Researcher: The target is a LysR family transcriptional regulator from Pseudomonadota, possibly a single domain of it: MNYLTHLRTFLDVYRSQSFSRAAEHLGITQPAASLHVQALEALVGEPLFIRRARGVTATGAADELAQSVGAHIDELETTLASYRSPRMTSLNASSETTV

The starting design is a 72-residue minibinder: SKEDIIRRAERLYRRNPSLGFVLRSLLDALKERNLAEVNEIISVLEEMDESMLSEDMRELLEIAKEVKKAIS

Here is the predicted structure of the unmutated complex.
Amino acid sequence: MNYLTHLRTFLDVYRSQSFSRAAEHLGITQPAASLHVQALEALVGEPLFIRRARGVTATGAADELAQSVGAHIDELETTLASYRSPRMTSLNASSETTV
Amino acid sequence: SKEDIIRRAERLYRRNPSLGFVLRSLLDALKERNLAEVNEIISVLEEMDESMLSEDMRELLEIAKEVKKAIS
Repeated sequence: MNYLTHLRTFLDVYRSQSFSRAAEHLGITQPAASLHVQALEALVGEPLFIRRARGVTATGAADELAQSVGAHIDELETTLASYRSPRMTSLNASSETTV
Repeated sequence: SKEDIIRRAERLYRRNPSLGFVLRSLLDALKERNLAEVNEIISVLEEMDESMLSEDMRELLEIAKEVKKAIS
């Protein structure tokens, strides 16, 4: 459970190259976003981002992680979003069979 | 004490600058007595498996607990 939240935070930081934008998008605080990424860095065993004078730079480990999990996370969120969409009541109208 | 908290936070920041934002948030929470912010930071750290907590993140958790004590 916690890993999915951390991966989502990581991906938003990776794609926006900004902890503050990712935090805003996810509705969490920037300290929470930073800690989510720090937990993944501990799991991976190396930094995923390097702070620079002009922002945040993704490392090669971040590129590999995003490649490995990005589509999977996007698919999960798309699947969950489909359950929040209104169900098609018109499916009942198409229930007549050829029999 | 507040002085001890500040000294520990500065030492941790020098060792791991990537924790700087969270450490500043803790020191601001100490000054402003923002218990909610401190509790959130503690909760995020305590939800992590111990295998995912670096020594620096463990020290961060200890600092956050001392801030909570000082506010409470």

Where is the site?

Modeller: It is mostly helical, taking in the target's Y3, H6 and much of the stretch from Q30 to L43, along with R51 on a strand and M1, N2 and T29 in loops. All structures and outcomes here are computed predictions, not measurements. The starting design has no reliably predicted placement on the target.

Researcher: What happens to binding if we go with M48I?

Modeller: It is predicted to improve. The binder now settles into a defined position, with I48, in a loop, against the target's A39. A stiffer, branched side chain may suit that small nonpolar surface better than methionine. This becomes the running best.

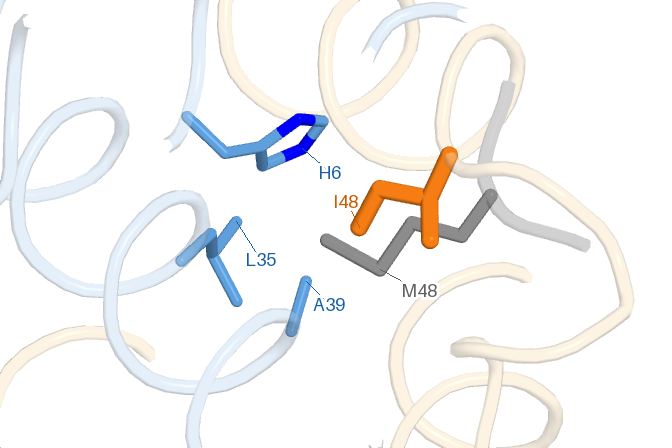
M48I near the target's H6, L35 and A39, with the old side chain gray, the new one orange and target residues blue. Only one of the repeated predictions is pictured each time, with dashes for its possible hydrogen bonds; the text counts only contacts that most of the models share.

Researcher: Is M57N favourable or unfavourable?

Modeller: Strongly unfavourable, by prediction. M57, in the binder's fourth helix, only grazes the target's Q38 and A39, yet with asparagine the placement becomes uncertain. A short polar group is probably a poor substitute at a nonpolar edge.

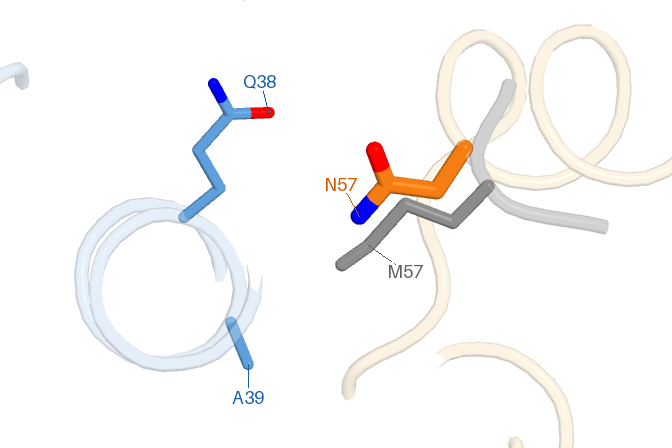
M57N with the target's Q38 and A39.

Researcher: After I41W, does the binder bind more or less avidly?

Modeller: Far less avidly, the model suggests. I41, in the third helix, rests on the target's P31, and the mutant has no dependable docking position. Tryptophan may be too bulky there.

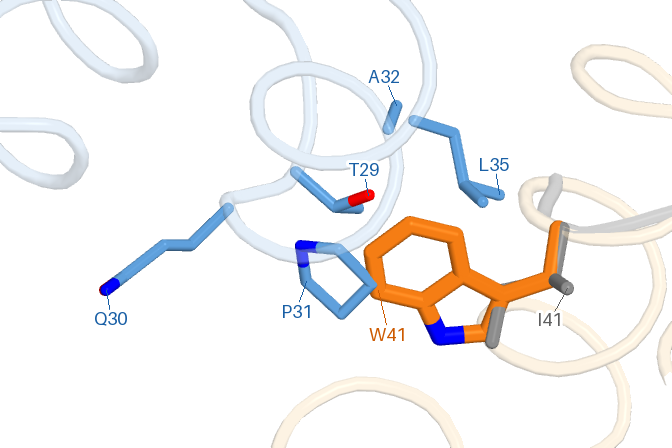
I41W laid onto the earlier design's pose, with the target's T29, Q30, P31, A32 and L35.

Researcher: What does V44M do?

Modeller: Predicted binding gets weaker. V44, one turn along the same helix, fits against the target's A32 and L35. With methionine, no clear binding arrangement emerges, which suggests that this spot needs a compact side chain.

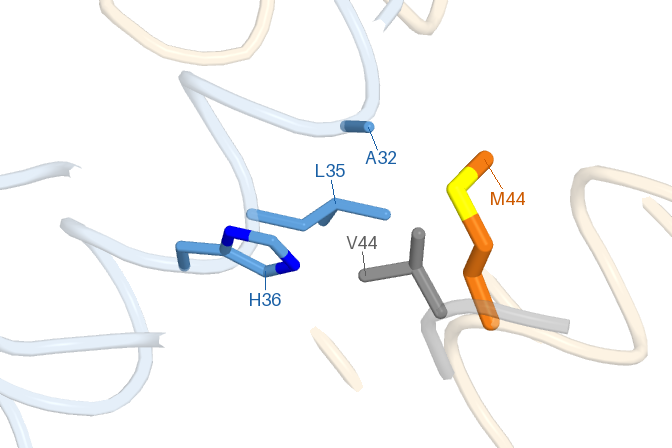
V44M with the target's A32, L35 and H36.

Researcher: Would M52F count as favourable or unfavourable?

Modeller: Unfavourable in the model. From its loop, M52 reaches the target's Y3, A39 and L43. Phenylalanine keeps Y3 and L43 but loses A39, although the binder's L19 picks up the target's Q38. A rigid ring may follow this surface less well than a flexible chain.

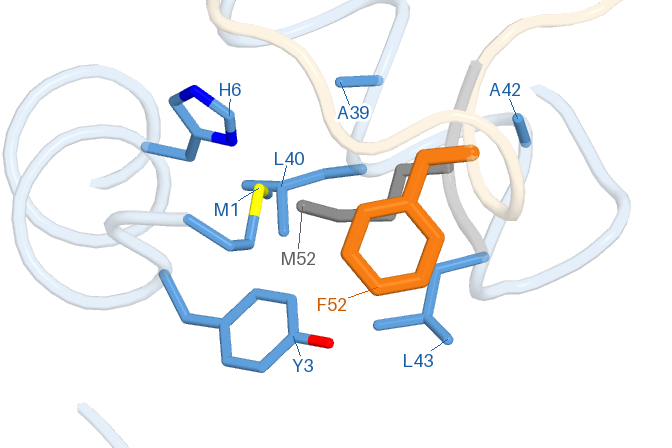
M52F with the target's M1, Y3, H6, A39, L40, A42 and L43.

Researcher: And with M52W, more or less avid?

Modeller: Less avid, the prediction says. Methionine's contacts with the target's Y3, A39 and L43 give way to an uncertain placement. Hydrophobic bulk alone does not seem to be enough, so M52 stays.

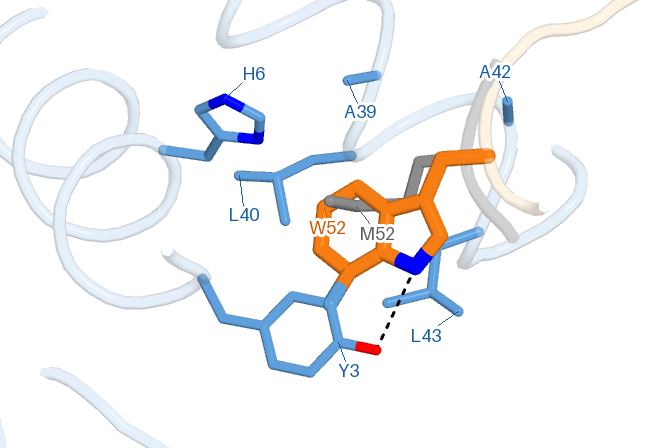
M52W with the target's Y3, H6, A39, L40, A42 and L43.

Researcher: What happens if we make F21D/L45T?

Modeller: Predicted binding improves greatly. F21, in the second helix, leans on the target's Q30, whereas aspartate hydrogen-bonds to Q30 and S34 and forms a salt bridge with R51. In the third helix, L45 lies against the target's L35, which threonine only brushes. The binder's N16 also gains a hydrogen bond to the target's Q38, and L19 nestles against that residue. Matching an acid to a polar, positively charged patch is a plausible explanation, but the replacements arrive together, so neither can take the credit. Both enter the running best.

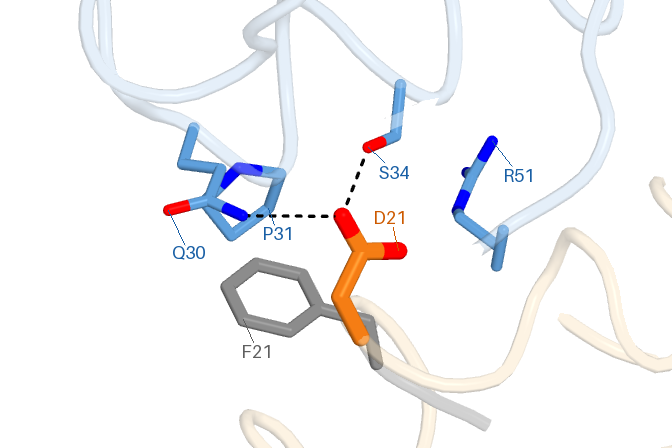
F21D with the target's Q30, P31, S34 and R51.

Researcher: Is D21Y/M52Q favourable or unfavourable?

Modeller: It is computed to be highly unfavourable. Tyrosine keeps a hydrogen bond to the target's Q30 and lies against Q30 and P31, but gives up the S34 bond and the R51 salt bridge. M52 in the running best meets the target's Y3, H6, A39 and L40, while glutamine retains only Y3 and A39. The bond from the binder's N16 to Q38 goes too. Either replacement could be responsible.

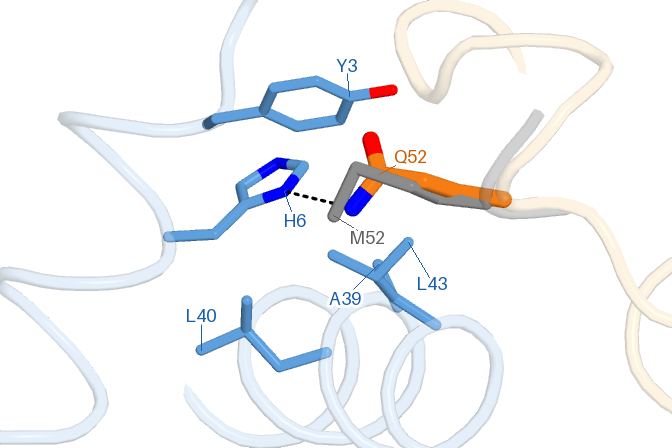
M52Q with the target's Y3, H6, A39, L40 and L43.

Researcher: Does D21H/D49V bind more or less avidly?

Modeller: Much less avidly, by prediction, and the model cannot place it with confidence. Histidine lacks the negative charge that D21 offers the target's R51, while D49, in a loop, only skims the target's M1 and Y3. That points towards position 21, though valine's share cannot be separated out.

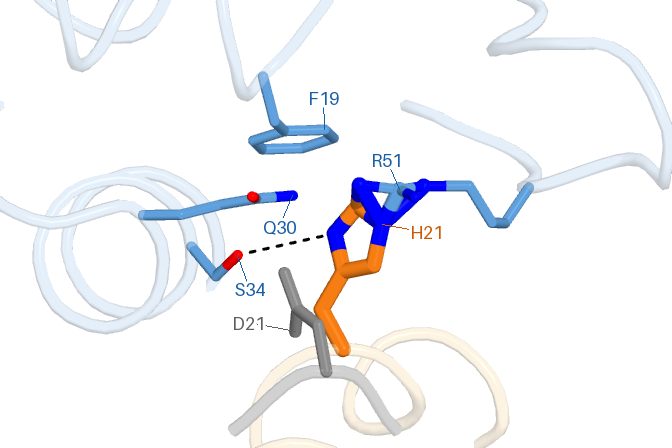
D21H with the target's F19, Q30, S34 and R51.

Researcher: What happens with D49E?

Modeller: Nothing really; predicted binding is roughly unchanged. Aspartate's faint contacts with the target's M1 and Y3 become a firmer one with M1. The charge is the same and the extra reach brings no clear benefit, so the running best keeps D49.

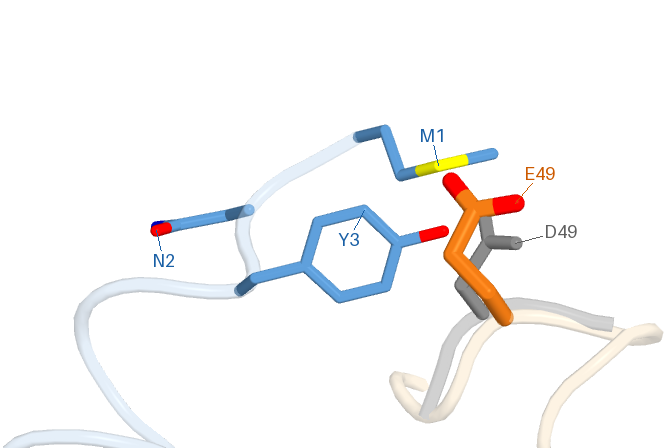
D49E with the target's M1, N2 and Y3.

Researcher: Is I48V favourable or unfavourable?

Modeller: Unfavourable, as modelled. I48 now covers the target's L35 and A39, while valine, a carbon shorter, reaches only A39. The binder's D21 also loses its hydrogen bond to the target's S34. Since methionine fares worse too, both length and branching probably matter.

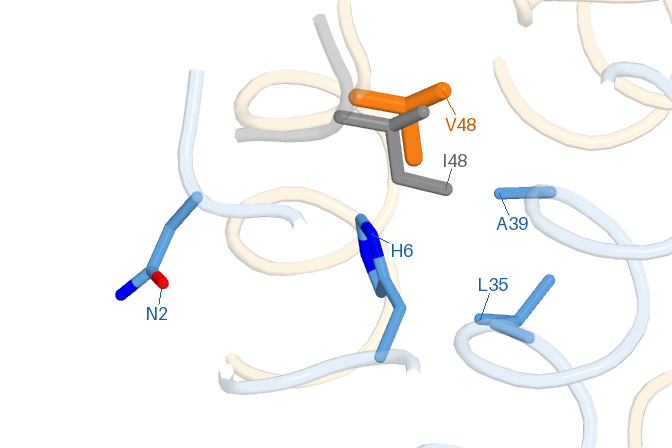
I48V with the target's N2, H6, L35 and A39.

Researcher: After M52V/K69R, is binding more or less avid?

Modeller: It is expected to be far less avid. Valine keeps the target's A39 but trades Y3, H6 and L40 for A42 and L43, and the binder's D49 gains a hydrogen bond to Y3. Position 69, in the fourth helix, has no lasting contact with either side chain. Losing methionine's reach is the likelier cause, though this mutant does not isolate it.

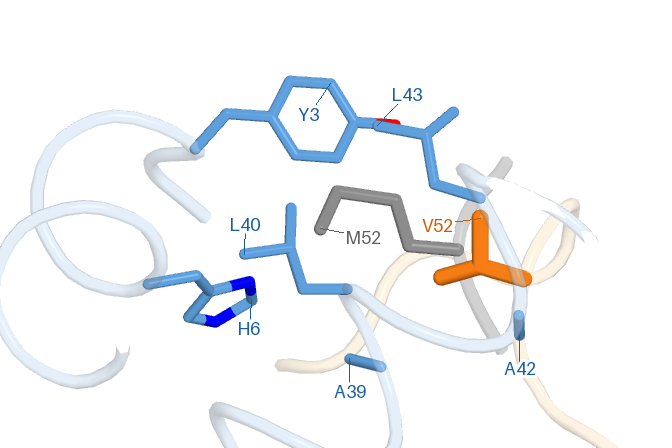
M52V with the target's Y3, H6, A39, L40, A42 and L43.

Researcher: What happens if we go with S18G?

Modeller: Binding improves in the prediction. S18, in a loop, makes a backbone hydrogen bond to the target's R51. Glycine loses it and sits only lightly against S34, Q38 and R51, while the binder's D21 gains close contact with the target's Q30. The contacts do not fully explain the gain; perhaps a more flexible loop lets D21 settle in. G18 joins the running best.

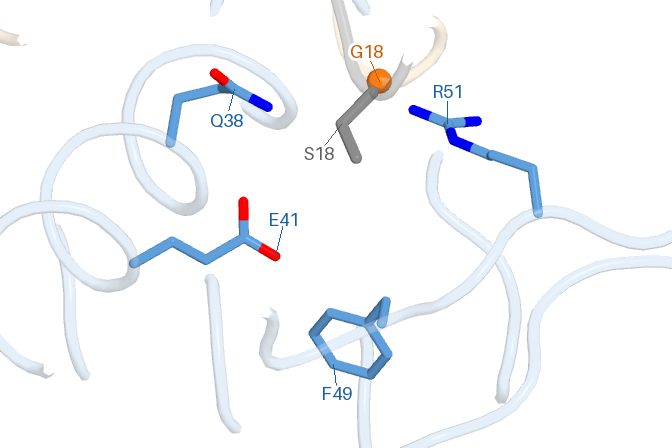
S18G with the target's Q38, E41, F49 and R51.

Researcher: Is E66S favourable or unfavourable?

Modeller: Neither; the prediction looks neutral. This position in the fourth helix makes no persistent contact with the target as glutamate or as serine. The running best keeps E66.

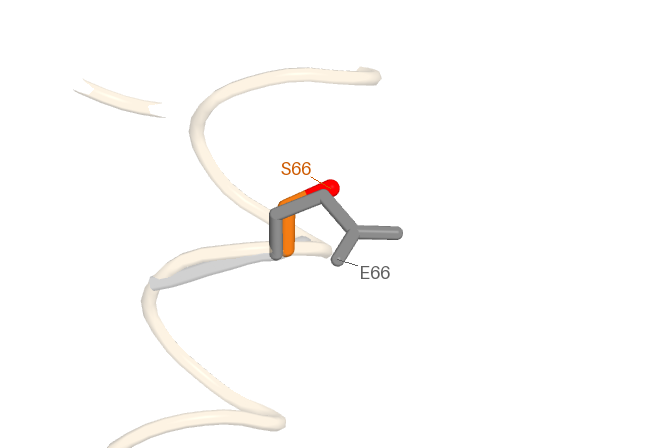
E66S, with no target residue close enough to be drawn.

Researcher: With D49E/M57Q, does it bind more or less avidly?

Modeller: Far less avidly, according to the model. In the running best, D49 just grazes the target's M1 and M57 lies against Q38 and A39, but the mutant has no trustworthy placement. D49E was neutral on an earlier design, so suspicion falls on the polar glutamine, echoing M57N.

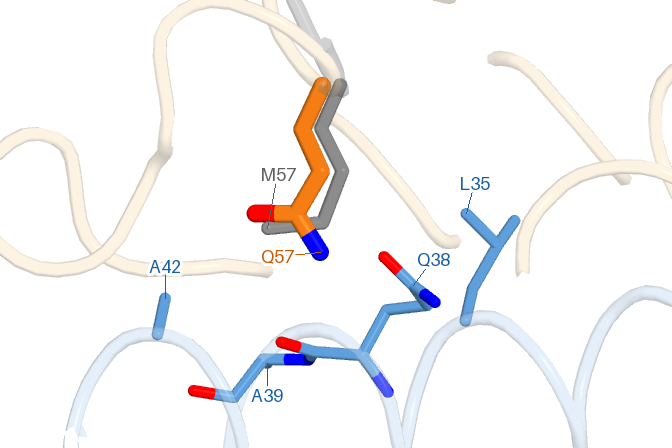
M57Q with the target's L35, Q38, A39 and A42.

Researcher: What happens with D49E alone on this running best?

Modeller: Predicted binding stays about the same. Glutamate brushes the target's N2 and Y3 as well as M1, but only lightly, and it is not carried forward. This supports M57Q as the main cause of the previous drop.

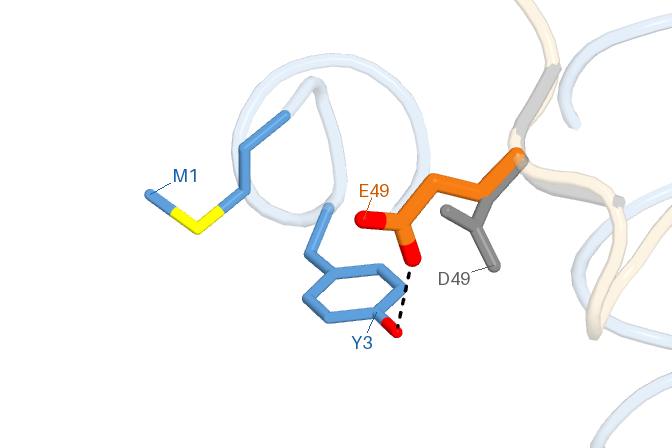
D49E with the target's M1 and Y3.

Researcher: Which design is best overall?

Modeller: The one carrying S18G/F21D/L45T/M48I: SKEDIIRRAERLYRRNPGLGDVLRSLLDALKERNLAEVNEIISVTEEIDESMLSEDMRELLEIAKEVKKAIS

It is predicted to bind far better than the start, with a confidently modelled interface.

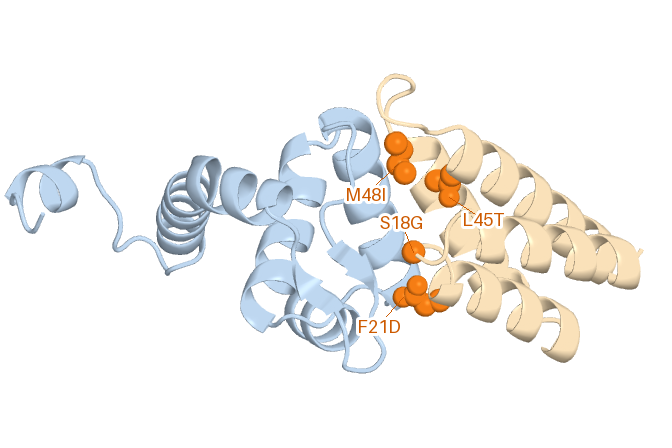
The whole final complex, with the target pale blue, the binder pale orange and side chains that differ from the start as orange spheres.

Researcher: So what does this target want from a binder?

Modeller: The predictions favour a closely fitted nonpolar surface with a polar anchor beside it. On the binder, I41 meets the target's P31, V44 meets A32 and L35, and I48 meets L35 and A39. V22 adds contacts with P31 and L35, and L60 with L35, though neither is varied. Flexible, nonpolar methionines suit position 52, spanning the target's Y3, H6, A39 and L43, and position 57, against Q38 and A39.

The anchor is the binder's D21, facing the target's Q30, S34 and R51, although it is only ever changed alongside another residue. Nearby, the binder's N16 and L19 engage Q38, and glycine is preferred to serine at 18.

The predictions argue against larger side chains at binder positions 41 and 44, valine or methionine at 48, aromatic rings at 52, polar amides at 57 and, less certainly, shorter or polar residues at 52 and loss of the acid at 21. Glutamate at 49 and serine at 66 make little predicted difference.